# Substitutions in an antibody Fv against Bordetella GreAB

The target was the transcription elongation factor GreAB from Bordetella.

Target sequence: MSASHTERIFSELDRVRIERLAARFPTPDGLPHAVLEGFDEGDFLMPSDIPSDVVTVNSRLLVRDQDGAEREITICYPSEADAPKGFISVLSPVGGHLLGHRVGATVSWVDASGTPATLHIEALLFQPEASGELAL

Starting Fv, numbered sequentially along each chain: VH: EVQLVQSGAEVKKPGESLKISCKGSGYNFISRSIGWVRQMPGKGLEWMGIIYIFSSRIRYSPSFQGQVTISADKSITTAYLQWSSLKASDTAMYYCARVSIVLVLLSVDLWGQGTLVTVSS VL: DIVMTQTPLSSPVTLGQPASISCRSSQSLFNEYGNNRLSWLQQRPGQPPRLLIYEASKRDSGVPDRFSGSGAGTDFTLKISRVEAEDVGVYYCMQLYELPYTFGGGTKVEIK

This is the structural model for those sequences.
């Protein structure tokens, strides 16, 4: 069962940065970046208009996988990526499929092995837009 | 208990066929991949190939392409490595290993006990 | 194929002293997702390989914290802070950046 396709919301600031970075960093498998495909499914708002339950870049969230394991991750730009420490690039399949969804959404895609992957967004632990972190 | 259990040691003659098995238990077998690794006597480790269980897609290392057959039976959670005609140079220990992706993290986190194959005339 | 070069080939170590094993890849193992696709394996005498470290630096469950991995790109290090008798065996680095996956030649750790 795939995630809801309604009402993905993206920061206009994140969009501009992501498009610039994606142009410089092709995917390892040559397929389109998942995040860019997601932009076709949603609306773009200024950071101040972003609902507080939307996953944005530099948001920290609690997710649950298809095996029921919960994990804390931060969606980040590539320069800050450190997957073993939970800093997941927005250009990755995981980051790209999560961005723009709200708390409570379940997101599904097919991974590089052809296996379905599923994540449920349990909580948003930090969102820069809501916290005002962008001003600092 | 999460484990990979391999079939027992084999003593064979050149030209004979062989199929060895690797049974996964205690985890969702279909959601992971199984790789095969050869260790010749006194030597290091060599990657032979991988089967992505869910899709049944198989990728062989170039030096093993056409030399062995990798397969799986989902209904009994078992992967296989098979030779149609063994050579003395196939004498080695063979391991199966589980390849796992968790989020974006990739590991080879579970290993079978090994199957010793001895091919001698 | 990515070539993995390990040094040293043999590391005799006094019990309780540190050991350090180096692994160099013929190309970067770092991808844009923040992954260094490098694992460290331990093979004790007569046993199958065992995962110690994956993604260059993350310890597998149940691995003692005296084992640590570091490095990025093409240069990686496995450290054992205080070698114990049970640490005797051969250590392999393994790249998982692209198929076919490839291994280093191994480093034998032994007590002198």
């Amino acid at each position: 069962m795939s995630a809801s396709h309604t009402e993905r919301i993206f920061s206009e600031l994140d969009r501009v940065r992501i498009e610039r970075l994606a142009a410089r960093f092709p995917t390892p498998d040559g397929l389109p970046h998942a995040v860019l495909e997601g932009f076709d499914e949603g609306d773009f708002l200024m950071p101040s208009d972003i609902p507080s339950d939307v996953v944005t870049v530099n948001s920290r969230l609690l997710v649950r996988d298809q095996d029921g394991a919960e994990r804390e991750i931060t969606i980040c730009y590539p320069s800050e990526a450190d997957a073993p420490k939970g800093f997941i690039s927005v250009l990755s399949p995981v980051g790209g499929h999560l961005l723009g969804h709200r708390v409570g959404a379940t997101v599904s895609w097919v991974d590089a092995s052809g296996t379905p992957a599923t994540l449920h967004i349990e909580a948003l632990l930090f969102q820069p837009e809501a916290s005002g972190e962008l001003a600092l | 208990e999460v484990q990979l259990v391999q079939s027992g040691a084999e003593v064979k003659k050149p030209g004979e066929s062989l199929k060895i098995s690797c049974k996964g238990s205690g985890y969702n077998f279909i959601s992971r991949s199984i790789g095969w690794v050869r260790q010749m006597p006194g030597k290091g480790l060599e990657w032979m190939g991988i089967i992505y269980i869910f899709s049944s897609r198989i990728r062989y290392s170039p030096s093993f392409q056409g030399q062995v057959t990798i397969s799986a039976d989902k209904s009994i959670t078992t992967a296989y490595l098979q030779w149609s005609s063994l050579k003395a140079s196939d004498t080695a220990m063979y391991y199966c290993a589980r390849v796992s992706i968790v989020l974006v993290l990739l590991s080879v986190d579970l290993w079978g006990q090994g199957t010793l194959v001895t091919v001698s005339s | 194929d990515i070539v993995m070069t390990q040094t040293p080939l043999s590391s005799p170590v006094t019990l309780g002293q540190p050991a350090s094993i180096s692994c160099r890849s013929s190309q970067s193992l770092f991808n844009e997702y923040g992954n260094n696709r490098l694992s460290w394996l331990q093979q004790r005498p007569g046993q199958p390989p065992r995962l110690l470290i994956y993604e260059a630096s993350k310890r597998d469950s149940g691995v003692p914290d005296r084992f640590s991995g570091s490095g990025a790109g093409t240069d990686f290090t496995l450290k054992i802070s205080r070698v114990e008798a049970e640490d005797v065996g051969v250590y392999y680095c393994m790249q998982l950046y692209e198929l076919p996956y490839t291994f280093g030649g191994g480093t034998k750790v032994e007590i002198k």

All structures and binding outcomes here were predicted by computation, and none was measured.

## Candidate 1: VL E32Q and VL E55I

VL E32 rested against target P28, while VL E55 only grazed target P84. With both glutamates replaced, the candidate was predicted to bind worse than the starting design, which remained the parent. No reliable model of the complex emerged, so contacts could not explain the decline.

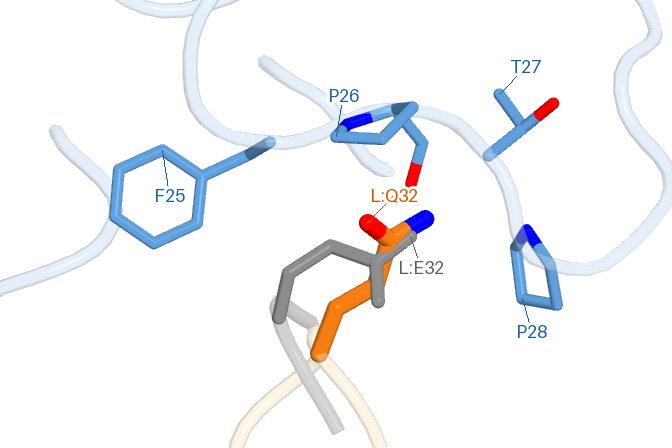
VL E32Q near target F25, P26, T27 and P28, with the old side chain gray, the new one orange and target residues blue. In every panel, a dashed line is a polar contact in that particular model; some don't hold up in repeat predictions, and the text doesn't count them.

## Candidate 2: VH F54Y and VH L105G

VH F54, in CDR-H2, lay against target P116, and VH L105, in CDR-H3, covered target A83 and P84. Predicted affinity fell, and the candidate was dropped. Its placement on the target was uncertain, but glycine may have cost nonpolar contact and loosened the loop.

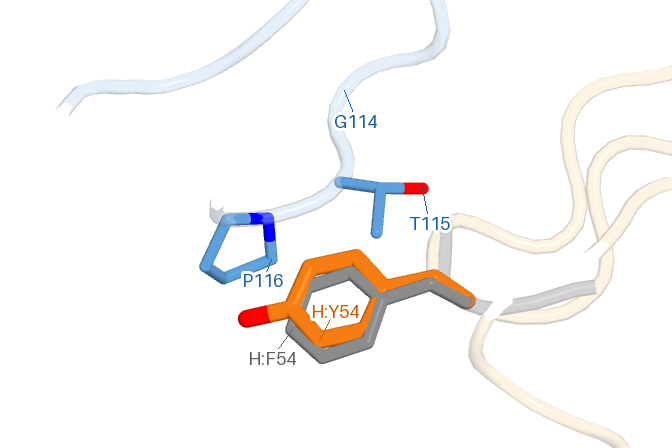
VH F54Y, laid onto the parent's pose, near target G114, T115 and P116.

## Candidate 3: VH F54Y

Here the only change was a hydroxyl on the ring facing target P116. This candidate came out ahead in the prediction and became the parent. VH Y54 kept the proline contact and also reached target T115, suggesting that the longer side chain fitted this stretch more fully. By implication, VH L105G had caused the previous decline.

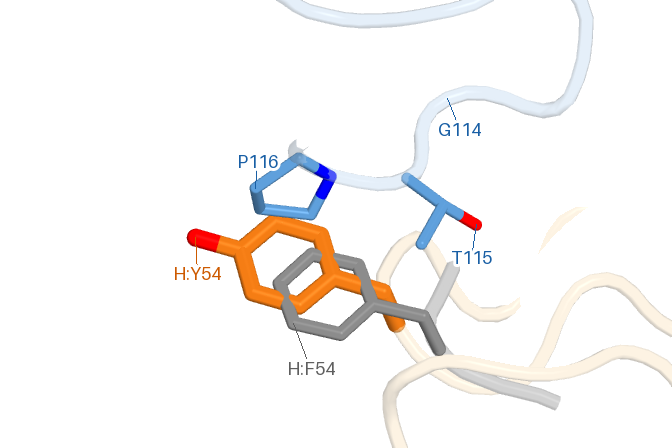
VH F54Y beside target G114, T115 and P116.

## Candidate 4: VH V104E and VL N35S

VH V104, in CDR-H3, sat against target I88 and V94, and VL N35, in CDR-L1, brushed target A83. Predicted affinity rose, and both substitutions were carried forward.

VH E104 packed against target S92 and V94, hydrogen-bonding to the serine and to the valine's backbone, while VL S35 met target P84. Elsewhere, VH R57 bonded to the backbone of target S113, and VH L103 reached target V63 and I73. VL Y33 lost target L91, and VL G34 lost its backbone bond to target A83. Glutamate plausibly satisfied polar groups that valine could not, although neither substitution was tested alone.

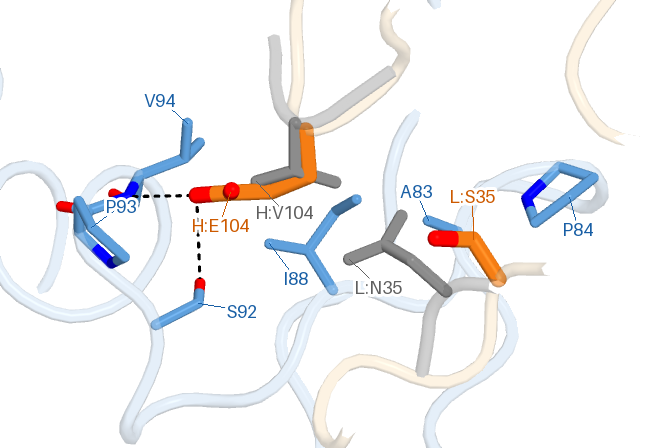
VH V104E and VL N35S with target A83, P84, I88, S92, P93 and V94.

## Candidate 5: VH L103G and VL G34A

VH L103 nestled among target V63, R71, I73 and L119, whereas VL G34 skimmed target A81 through P84. The candidate was predicted to bind far worse and was discarded. No dependable pose was found. Removing leucine probably uncovered a largely hydrophobic patch on the target's strands, and alanine may also have crowded CDR-L1.

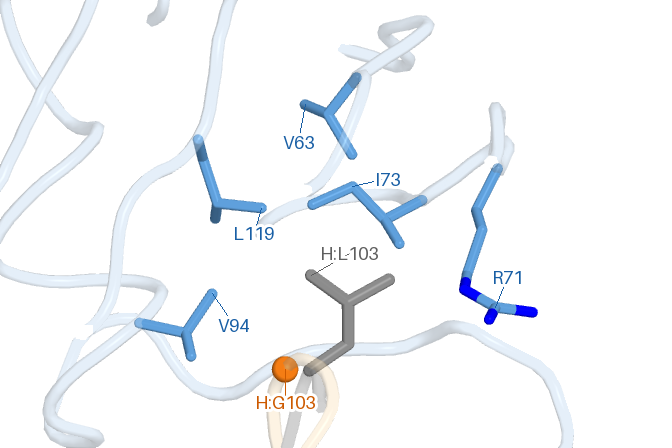
VH L103G, laid onto the parent's pose, among target V63, R71, I73, V94 and L119.

## Candidate 6: VH R32E and VH S55G

VH R32, in CDR-H1, formed a salt bridge with target D67, and VH S55 touched target G114. Predicted affinity fell sharply, so the parent stood. The complex could not be modelled with confidence. Placing a negative charge opposite the aspartate was a likely cause, though a more flexible CDR-H2 could have contributed.

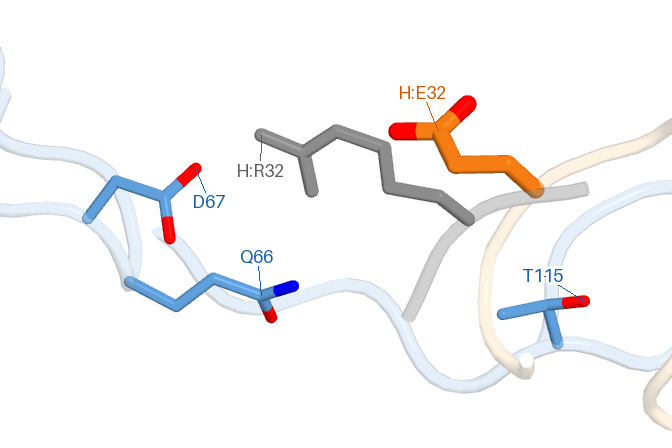
VH R32E near target Q66, D67 and T115.

## Candidate 7: VH E104M and VL E32Q

VH E104 was hydrogen-bonded to target S92 and the V94 backbone, and VL E32 still leaned on target P28. Replacing both gave a new parent, predicted to bind better. VH M104 spread across target I88, S92, P93 and V94, while VL Q32 made only glancing contact with target P26, T27, P28 and A81. Broader nonpolar packing may have offset the lost hydrogen bonds, but the gain could have come from either substitution.

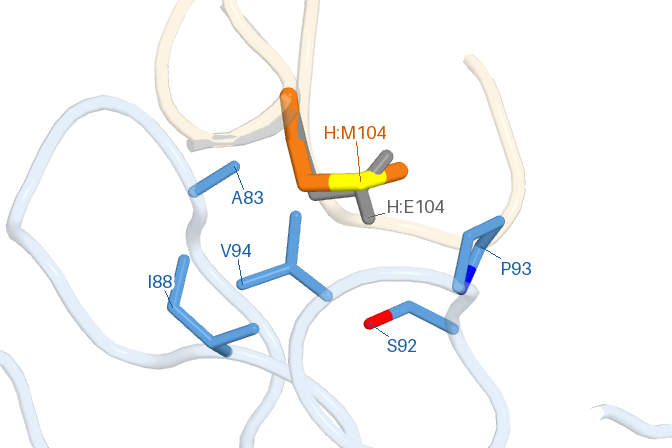
VH E104M among target A83, I88, S92, P93 and V94.

## Candidate 8: VH M104E and VL K58V

The methionine covering target I88 and S92 through V94 returned to glutamate, and VL K58, which met target P84 from CDR-L2, became valine. The pair came out ahead in the prediction and was kept.

VH E104 recovered its hydrogen bonds, and VL V58 stayed against target P84. VL Y33 regained target L91, and the backbone bond to target A83 passed from VL Y33 to VL G34. A compact, uncharged side chain may have suited the proline ring better than lysine. Because each exchange at VH 104 came with a second substitution, glutamate and methionine could not be ranked.

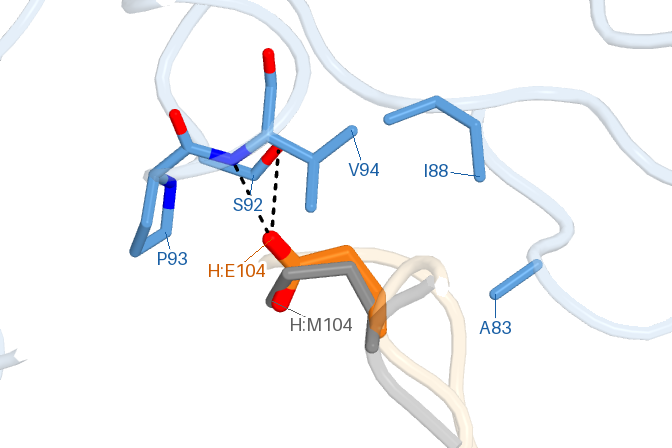
VH M104E among target A83, I88, S92, P93 and V94.

## Candidate 9: VH R32N and VL G34N

Asparagine replaced both VH R32, the partner of target D67, and VL G34, whose backbone bonded to that of target A83. Predicted affinity fell, and neither change was retained. VH N32 had no consistent target contact, and VL N34 lay against target A81 instead. Losing the salt bridge, the backbone bond or both probably explained the result.

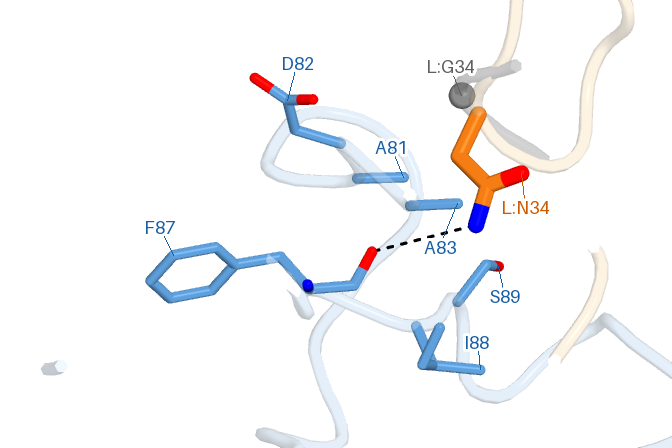
VL G34N near target A81, D82, A83, F87, I88 and S89.

## Candidate 10: VH I30T and VH R57K

VH I30 lightly touched target T115 and P116, and VH R57 hydrogen-bonded to the backbone of target A112 and S113. The candidate came out about level in the prediction, leaving the parent in place. VH T30 grazed target T115, and VH K57 only brushed arginine's former partners. Either both changes mattered little or their effects cancelled.

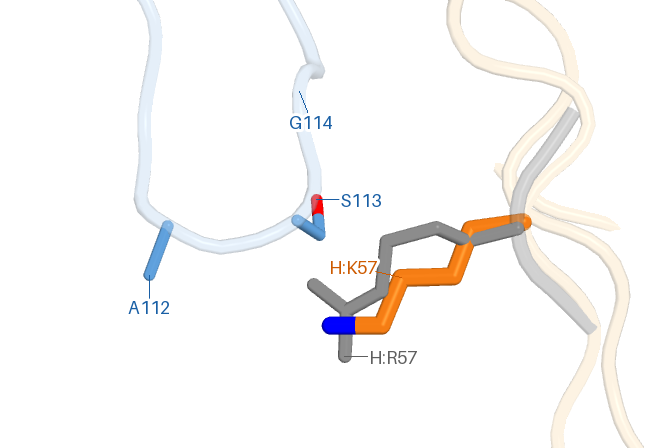
VH R57K beside target A112, S113 and G114.

## Candidate 11: VH R57K

The arginine bonded to target A112 and S113 was now replaced alone. Predicted affinity was essentially unchanged, and the parent stayed. Lysine again lost the backbone bonds, which suggested that they were worth little, perhaps because water could replace them. VH I30T therefore also appeared neutral.

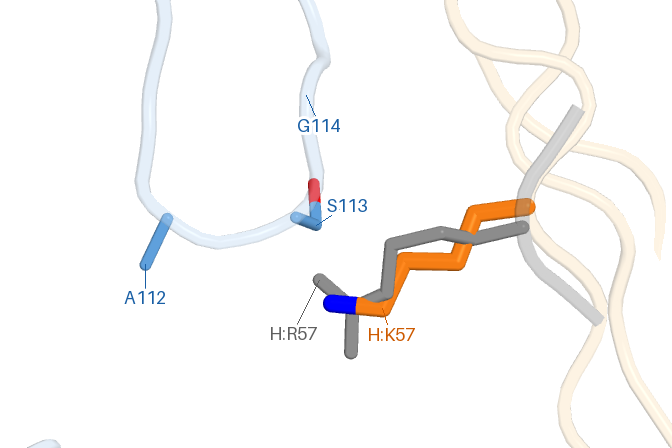
VH R57K with target A112, S113 and G114.

## Candidate 12: VH I30T and VH L105E

VH I30 lay at the fringe of target T115 and P116, while VH L105 packed against target A83 and P84. This candidate was predicted to bind worse and was set aside. VH T30 grazed target P116. VH E105 kept target A83 and formed a salt bridge with target R71, but gave up P84, which VL E55 now contacted. Since VH I30T had seemed neutral, glutamate was the likelier cause: its salt bridge may not have repaid the loss of nonpolar packing.

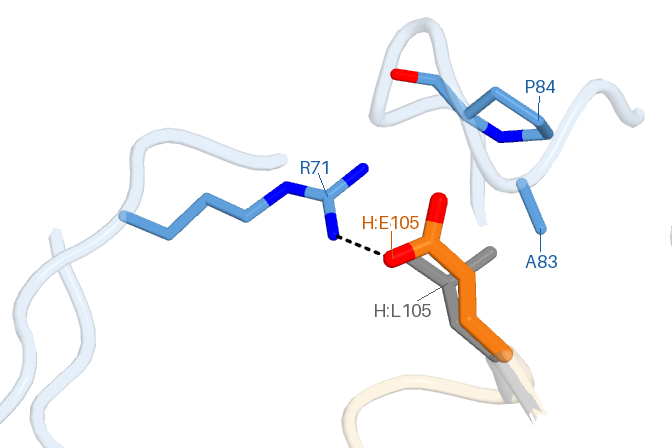
VH L105E near target R71, A83 and P84.

## Candidate 13: VL E55T and VL V58W

Both CDR-L2 residues faced target P84, VL E55 loosely and VL V58 closely. The prediction put the candidate behind the parent, which was retained. Threonine and tryptophan met the proline much as before. Elsewhere, VH V102 gained contact with target D65, and VH S31 lost a hydrogen bond to target Q66. The bulky indole may have shifted the Fv, but the local contacts offered no explanation.

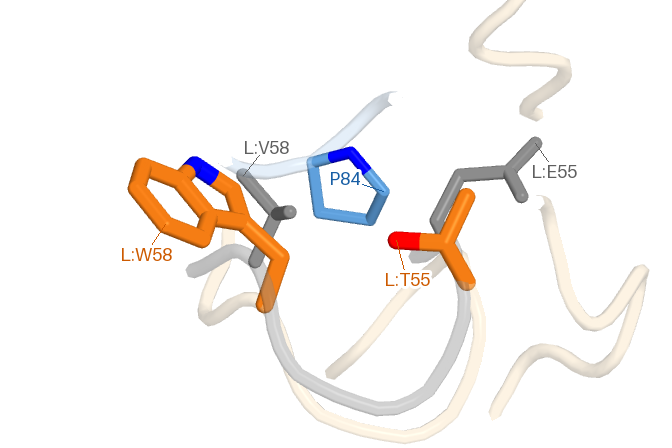
VL V58W and VL E55T beside target P84.

## Candidate 14: VL G34R

Arginine replaced the glycine whose backbone bonded to target A83. Predicted affinity fell, so glycine stayed. VL R34 lay against target S79 and A81 and bonded to the A81 backbone, and VH V102 met target R71. However, the A83 bond disappeared, as did the contact of VL Y33 with target L91. A side chain here probably hindered the loop's close approach, consistent with the candidates carrying alanine and asparagine.

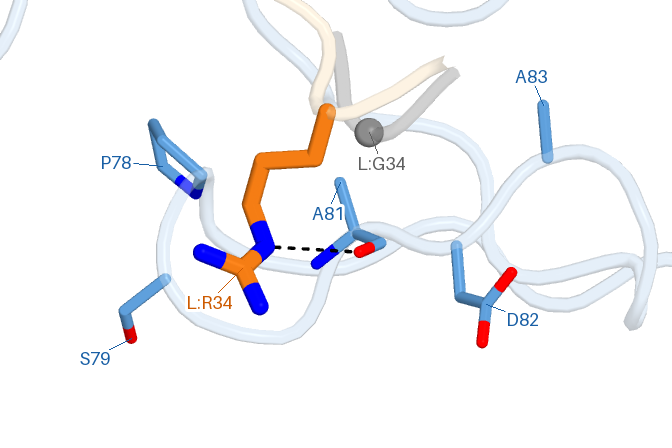
VL G34R near target P78, S79, A81, D82 and A83.

## The final design: VH F54Y and V104E with VL E32Q, N35S and K58V

Candidate 8 was the best overall and was predicted to bind far better than the start, with a confidently modelled interface.

Final sequence: VH: EVQLVQSGAEVKKPGESLKISCKGSGYNFISRSIGWVRQMPGKGLEWMGIIYIYSSRIRYSPSFQGQVTISADKSITTAYLQWSSLKASDTAMYYCARVSIVLELLSVDLWGQGTLVTVSS VL: DIVMTQTPLSSPVTLGQPASISCRSSQSLFNQYGSNRLSWLQQRPGQPPRLLIYEASVRDSGVPDRFSGSGAGTDFTLKISRVEAEDVGVYYCMQLYELPYTFGGGTKVEIK

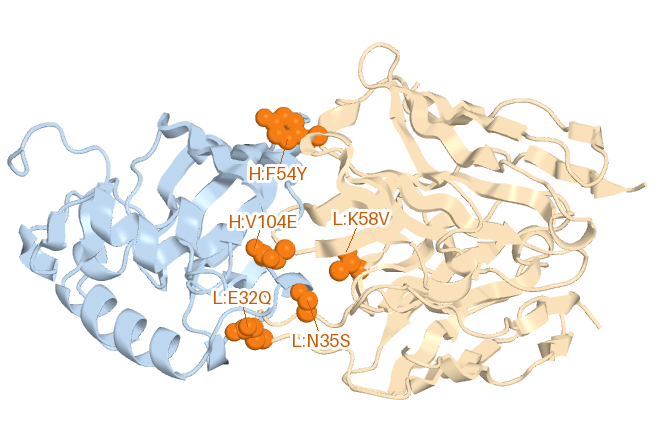
The final complex, with the target pale blue, the binder pale orange and side chains that differ from the start as orange spheres.

## What the target wants from a binder

In CDR-H3, the predictions favored leucine at VH 103, against target V63, R71, I73 and L119, and at VH 105, against target A83 and P84. Between them, VH 104 accepted either a hydrogen-bonding glutamate or a nonpolar methionine near target S92 and V94.

Around that core, they favored arginine at VH 32 opposite target D67, tyrosine at VH 54 on target P116, and glycine at VL 34 beside the backbone of target A83. The best model also placed VL Y33 across target L91 through P93, a compact VL V58 on target P84, and VL Q32 in a hydrogen bond with the backbone of target P26, although none was tested in isolation. VH 30 and VH 57 tolerated the substitutions tried.

The predictions argued against glycine at either leucine, glutamate at VH 105, losing the positive charge at VH 32, a side chain at VL 34 and possibly bulk at VL 58, with much of that evidence coming from paired substitutions. A new salt bridge or hydrogen bond did not reliably raise predicted affinity when it displaced existing contacts.